Scientist: The target is a nucleotidyltransferase domain-containing protein from Bordetella bronchiseptica.

Target sequence: MRHLDRVIEWLLVALDLADVTGVWLYGSYVRGAPDARDVDVMVRFKDGRADHAVKLRRRIEAEFEREFALPLHAIFLSEKEFREEATRVFVVLREAQRIK

Starting minibinder: SEIKKDLKEALKYFEETLKELKEAKKEGEEVELIEKFEKLLEKVIKGIKEVLKSKLSEKEKKVDWGDIFIEYLENNNSKEYWELLQKARRRR

Predicted complex (target, then binder):
């Protein structure tokens, strides 16, 4: 199993929550850079769940780094934030891989 | 603004990707899947061009074209899409 496949599988388990409505991998790691130094993920979550999202982000960043020895840089945006900043989100994620 | 510069770079990327898919389609494999992604990319390219041509502020327009960008983000991302791109970009 490729390293990327293990990362995706782990993230899918960690983010298997109804409040999480989308997950995108982006940046140099998903583009296959052999010297990628971190993993970048954007997580979309339900409106009104910011407290849960903050706790979840902190937990998965810590657990990911312990599991993979790489930093996870996670950006959590609510459904509302995702829509309000759609153009900027699109620019960031244009070459992203959606895993959820 | 830098958003317009980034959109111009995105336009170039998607036009090149569409060209690669059209070349790959000539090989006759996965034609239905290629055509699905061609239609998605053509919609995105049209959206970027219209945002770039508009005299309206980005704030006023991002709501109208944001739906197209979100549709791309929700649909372009499968393992199938990325594997198709890898095949299309590989030279023999």

Colleague: Every structure and binding outcome here is predicted, not measured.

Scientist: The first round mutates the binder's E to S at position 9, Y to I at 72 and E to L at 74. What happens?

Colleague: Predicted affinity falls sharply, with no reliable pose. In the parent, helix 3 uses Y72 to contact target F90 and R94, and E74 to form a salt bridge with target R44. The replacements lose the ring and the charge, though neither can be blamed separately. E9, in helix 1, only grazes the target.

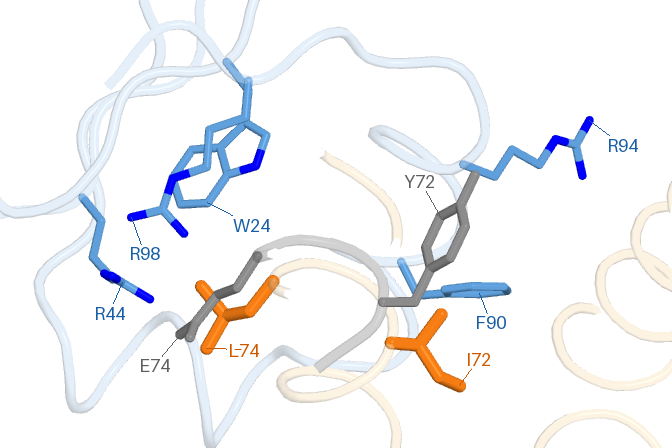
E74L and Y72I near target R44, F90 and R94, with old side chains gray, new ones orange and target residues blue. Here and below, any dashes link polar atoms that lie close in one sampled model; some don't hold up in repeat predictions, and the text doesn't count them.

Scientist: What about F to N at position 14, V to Y at 44 and K to F at 62?

Colleague: A large predicted loss, again without a dependable pose. The parent's F14 and V44, in helices 1 and 2, both rest against target F90, so a polar replacement and a bulky one may spoil that pocket. K62, in helix 3, makes only glancing contact.

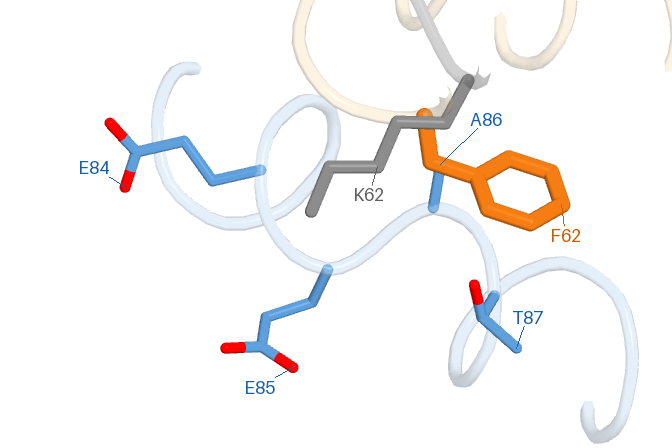
K62F beside target E84, E85, A86 and T87.

Scientist: And Y to F at position 72, L to E at 73 and W to H at 82?

Colleague: This is less likely to bind, by the model, and its placement is uncertain. The parent's L73 nestles among target W24, F82, V89 and L93, a greasy setting that probably disfavors a charge. Binder position 72 also loses a hydroxyl, and position 82, in helix 4, offers target Q97 a smaller ring.

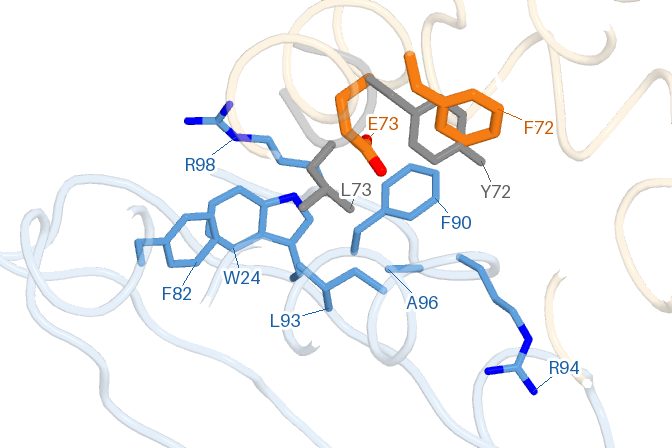
L73E and Y72F near target W24, F82, F90, L93 and R94.

Scientist: Next, E to W at position 9, G to K at 66 and F to Q at 69?

Colleague: The modelled interaction gets weaker, and no pose is convincing. In the parent's helix 3, G66 skims target A86, while F69 lies against target T87 and F90. Making that nonpolar face polar may contribute.

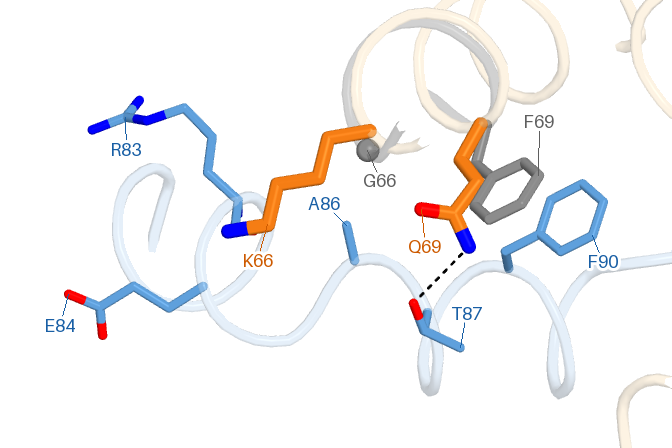
F69Q and G66K near target R83, A86, T87 and F90.

Scientist: How does L to K at position 56 fare?

Colleague: Predicted affinity rises, making this the parent. Neither side chain at this loop position touches the target consistently, so contacts don't explain the gain.

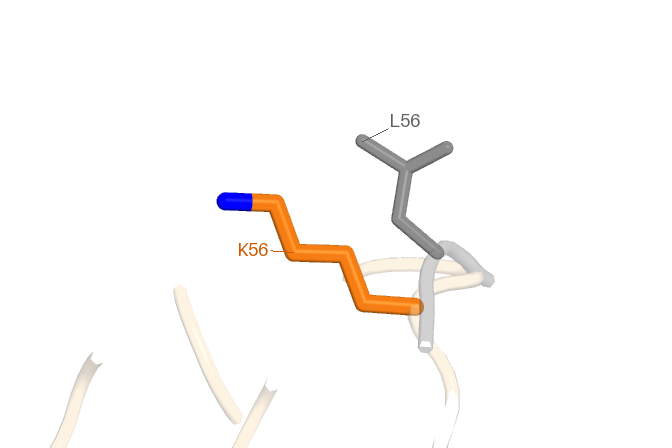
L56K, with the old binder laid onto the new pose and no target residue close enough to draw.

Scientist: What about G to F at position 66?

Colleague: It's a predicted loss. The ring covers target F82, R83 and A86, which glycine hardly reaches, but the binder shifts. Despite new polar contacts elsewhere, it loses the salt bridge to target R44 and its W82 contact with target Q97, which may outweigh the added packing.

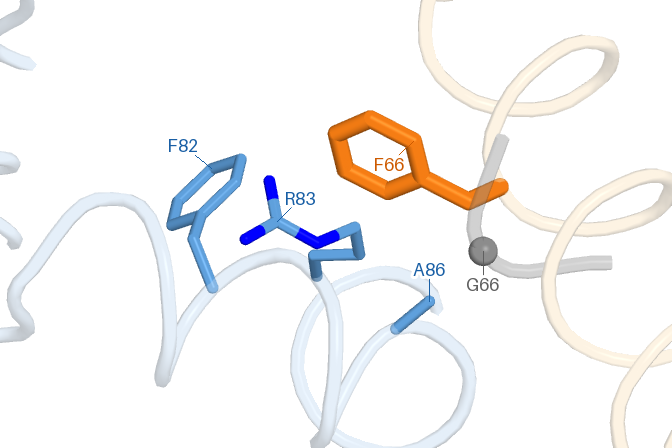
G66F beside target F82, R83 and A86.

Scientist: And Q to M at position 86?

Colleague: Predicted affinity is essentially unchanged, so the parent stays. Salt bridges to target R98 and E95 appear elsewhere, but neither version of this helix 4 residue steadily engages the target.

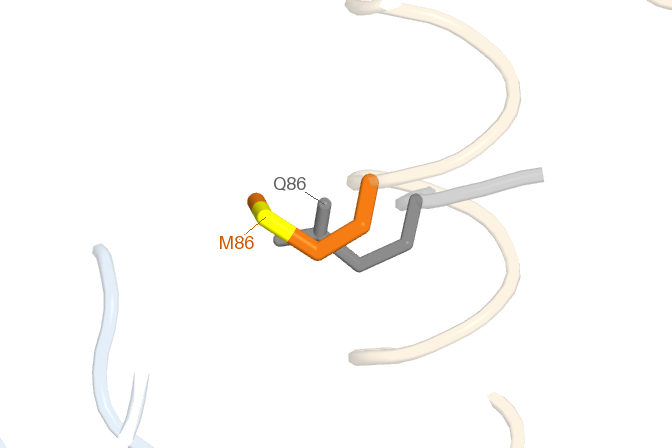
Q86M, with no target residue close enough to draw.

Scientist: Now D to S at position 6, F to L at 14 and K to F at 79?

Colleague: The modelled interaction weakens, without a clear explanation in the contacts. In helix 1, position 6 still hydrogen-bonds to target T87 and position 14 still meets target F90. Position 79, in helix 4, remains peripheral.

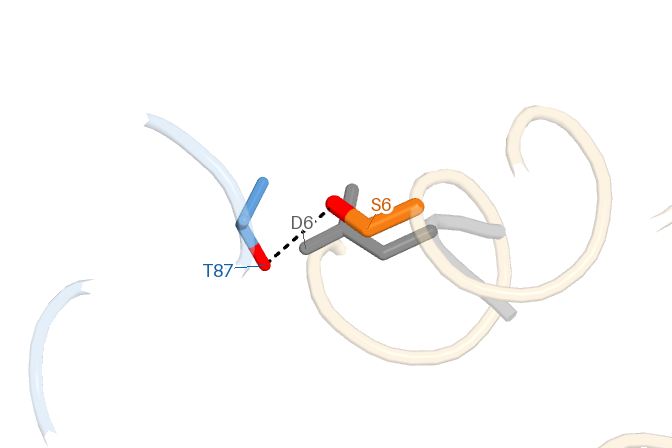
D6S beside target T87.

Scientist: What does D to Q at position 6 do?

Colleague: Predicted affinity falls. Glutamine keeps the hydrogen bond and packing with target T87, and salt bridges appear elsewhere. Aspartate's charge may matter, but the contacts don't establish that.

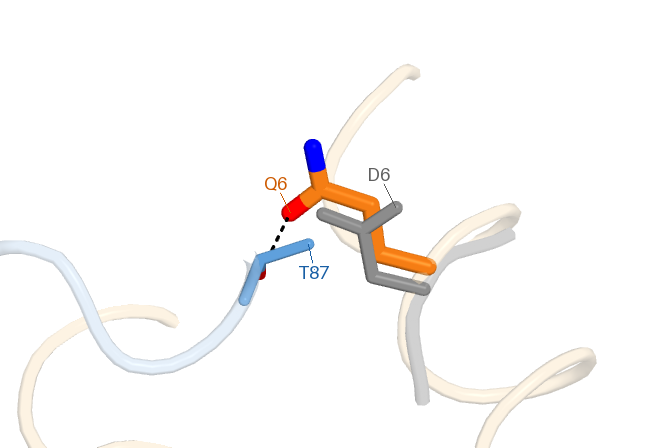
D6Q beside target T87.

Scientist: Suppose we combine G to F at position 66, F to L at 69 and W to F at 82?

Colleague: That is more likely to bind, by the model, and becomes the parent. The pose shifts, with binder F66 covering target F82, R83 and A86, and L69 retaining contact with target A86, V89 and F90. Binder F82 keeps tryptophan's partners, target E95 and Q97, and adds V30, R31 and A96. Binder Q86 now reaches target R31.

Scientist: Why the difference from position 66 alone?

Colleague: Perhaps the smaller side chains at 69 and 82 let the binder settle with the added ring. Their individual contributions are unresolved.

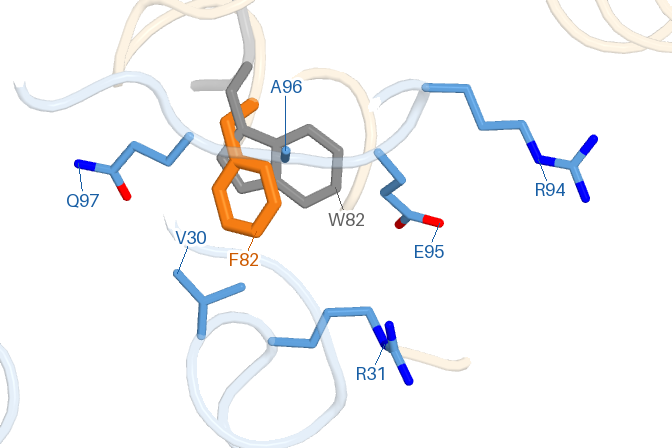
W82F among target V30, R31, E95, A96 and Q97.

Scientist: What about D to S at position 6 on this parent?

Colleague: A predicted loss. Serine still bonds to target T87, but binder W65 loses its hydrogen bond there, and binder Q86 leaves target R31. Aspartate may help hold the surrounding interface in place.

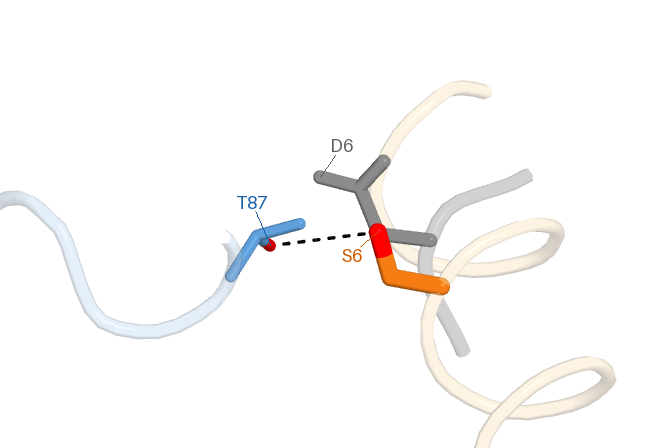
D6S next to target T87.

Scientist: And N to G at position 76, E to P at 80 and Q to M at 86?

Colleague: Predicted affinity rises sharply, and all three carry forward. Binder M86 packs against target R31 and E95, replacing glutamine's hydrogen bond to E95. Elsewhere, binder Y72, L73 and N77 gain contacts with target R94, W24 and A96, respectively.

Neither G76 nor P80 makes lasting contact. Glycine might ease the loop's turn and proline steady the start of helix 4. Methionine alone made little predicted difference earlier, when it didn't reach the target, so no one mutation gets the credit.

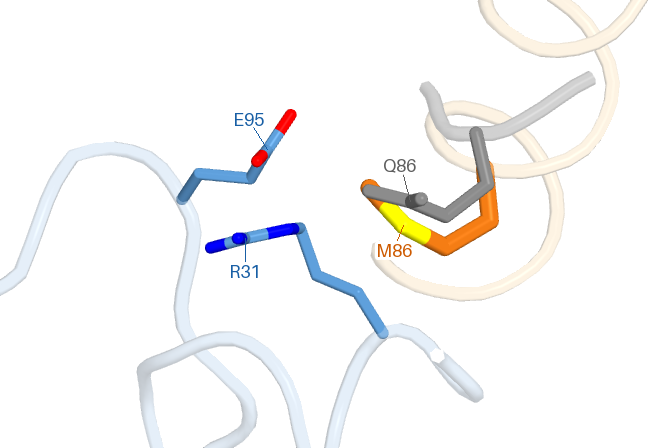
Q86M beside target R31 and E95.

Scientist: How about F to Y at position 66, L to Y at 69 and E to V at 74?

Colleague: The modelled interaction gets much weaker. Binder Y69 adds a hydrogen bond to target F82's backbone, but Y66 loses target A86. Binder V74 touches target R98 and cannot keep the R44 salt bridge. Crowding and lost charge could both contribute.

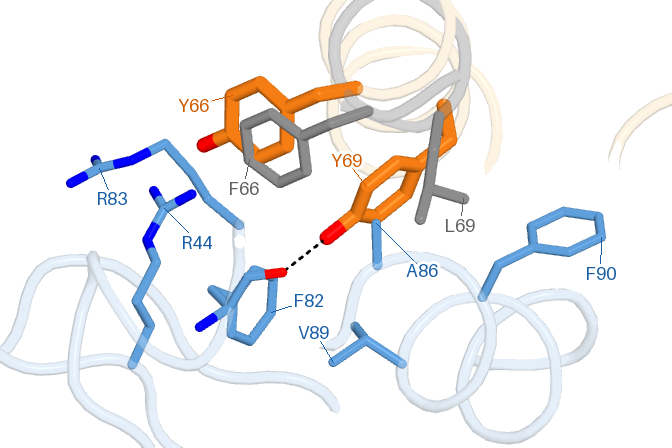
L69Y and F66Y near target F82, R83, A86, V89 and F90.

Scientist: And E to D at position 74?

Colleague: Predicted affinity drops. The shorter acid pairs with target R98 instead of R44. Binder Y72 also loses its packing on target R94, and L73 its backbone hydrogen bond to target W24. Reach seems to matter, since the charge is unchanged.

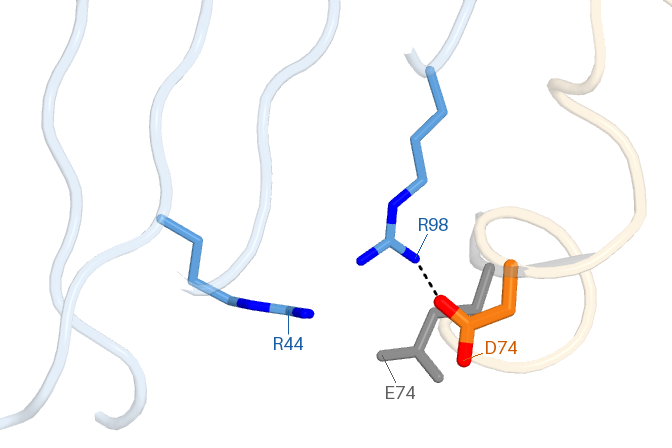
E74D with target R44 and R98.

Scientist: What about F to D at position 66, E to Q at 74 and R to K at 89?

Colleague: That is far less likely to bind, by the model. Binder D66 scarcely meets the patch phenylalanine covered, and Q74 reduces the salt bridge with target R44 to a hydrogen bond. In helix 4, K89 loses arginine's salt bridge to target E95. Helix 1 loses contacts too, so the cause may be shared.

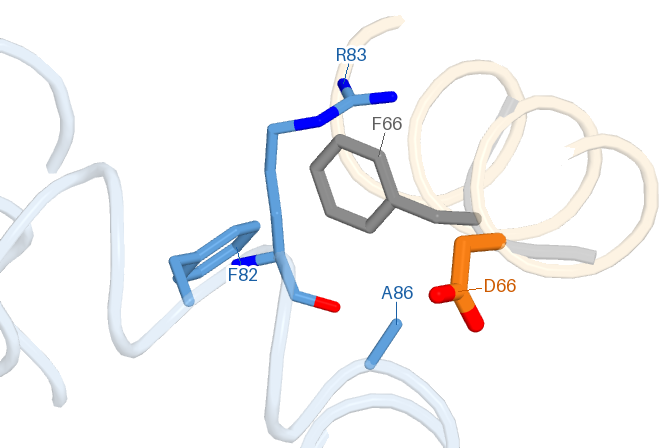
F66D near target F82, R83 and A86.

Scientist: And F to M at position 66?

Colleague: Predicted affinity falls steeply. Methionine touches target R83, E84 and A86 but misses target F82. Although some contacts form elsewhere, binder A10 and W65 come off target F90, and D6 loses its hydrogen bond to target T87. The flat ring probably seats this arrangement better than a flexible chain.

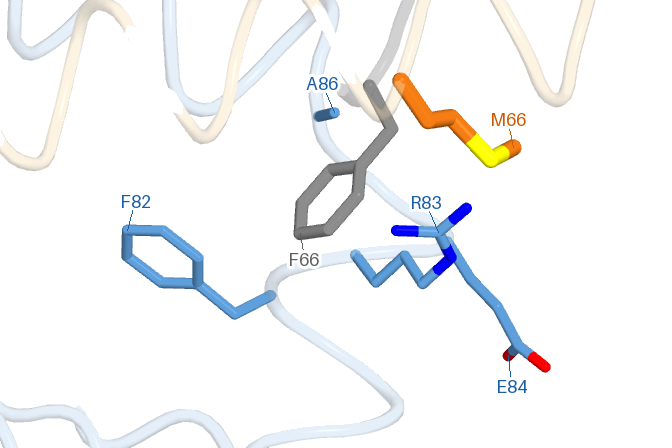
F66M near target F82, R83, E84 and A86.

Scientist: Which design is best overall?

Colleague: The round 12 design, with a confidently modelled interface and a large predicted gain over the start. It carries K56, F66, L69, G76, P80, F82 and M86.

Final sequence: SEIKKDLKEALKYFEETLKELKEAKKEGEEVELIEKFEKLLEKVIKGIKEVLKSKKSEKEKKVDWFDILIEYLENGNSKPYFELLMKARRRR

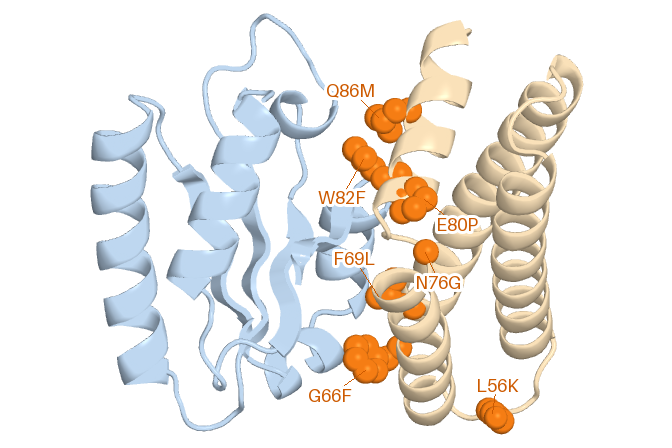
The final complex, with target pale blue, binder pale orange and side chains that differ from the start as orange spheres.

Scientist: So what does this target want from a binder?

Colleague: The predictions favor nonpolar coverage of its F82 to L93 stretch. Binder A10, Y13, F14, W65 and L69 surround target F90, I70 meets target F82, and L73 meets target L93. Phenylalanine suits binder position 66 when accompanied by leucine at 69 and phenylalanine at 82. That last ring and binder M86 cover the surface around target R31 and E95.

Around this packing, they favor binder D6 at target T87, Y72 at target R94, E74 at target R44 and R89 at target E95. Binder N77 hydrogen-bonds to target W24 and the nearby backbone, in a loop flanked by G76 and P80.

The predictions argue against replacing D6, shortening or neutralizing E74, putting polar groups into the nonpolar face, or adding bulk at 66 without adjusting other positions. Several of these preferences rest on combined mutations and remain tentative.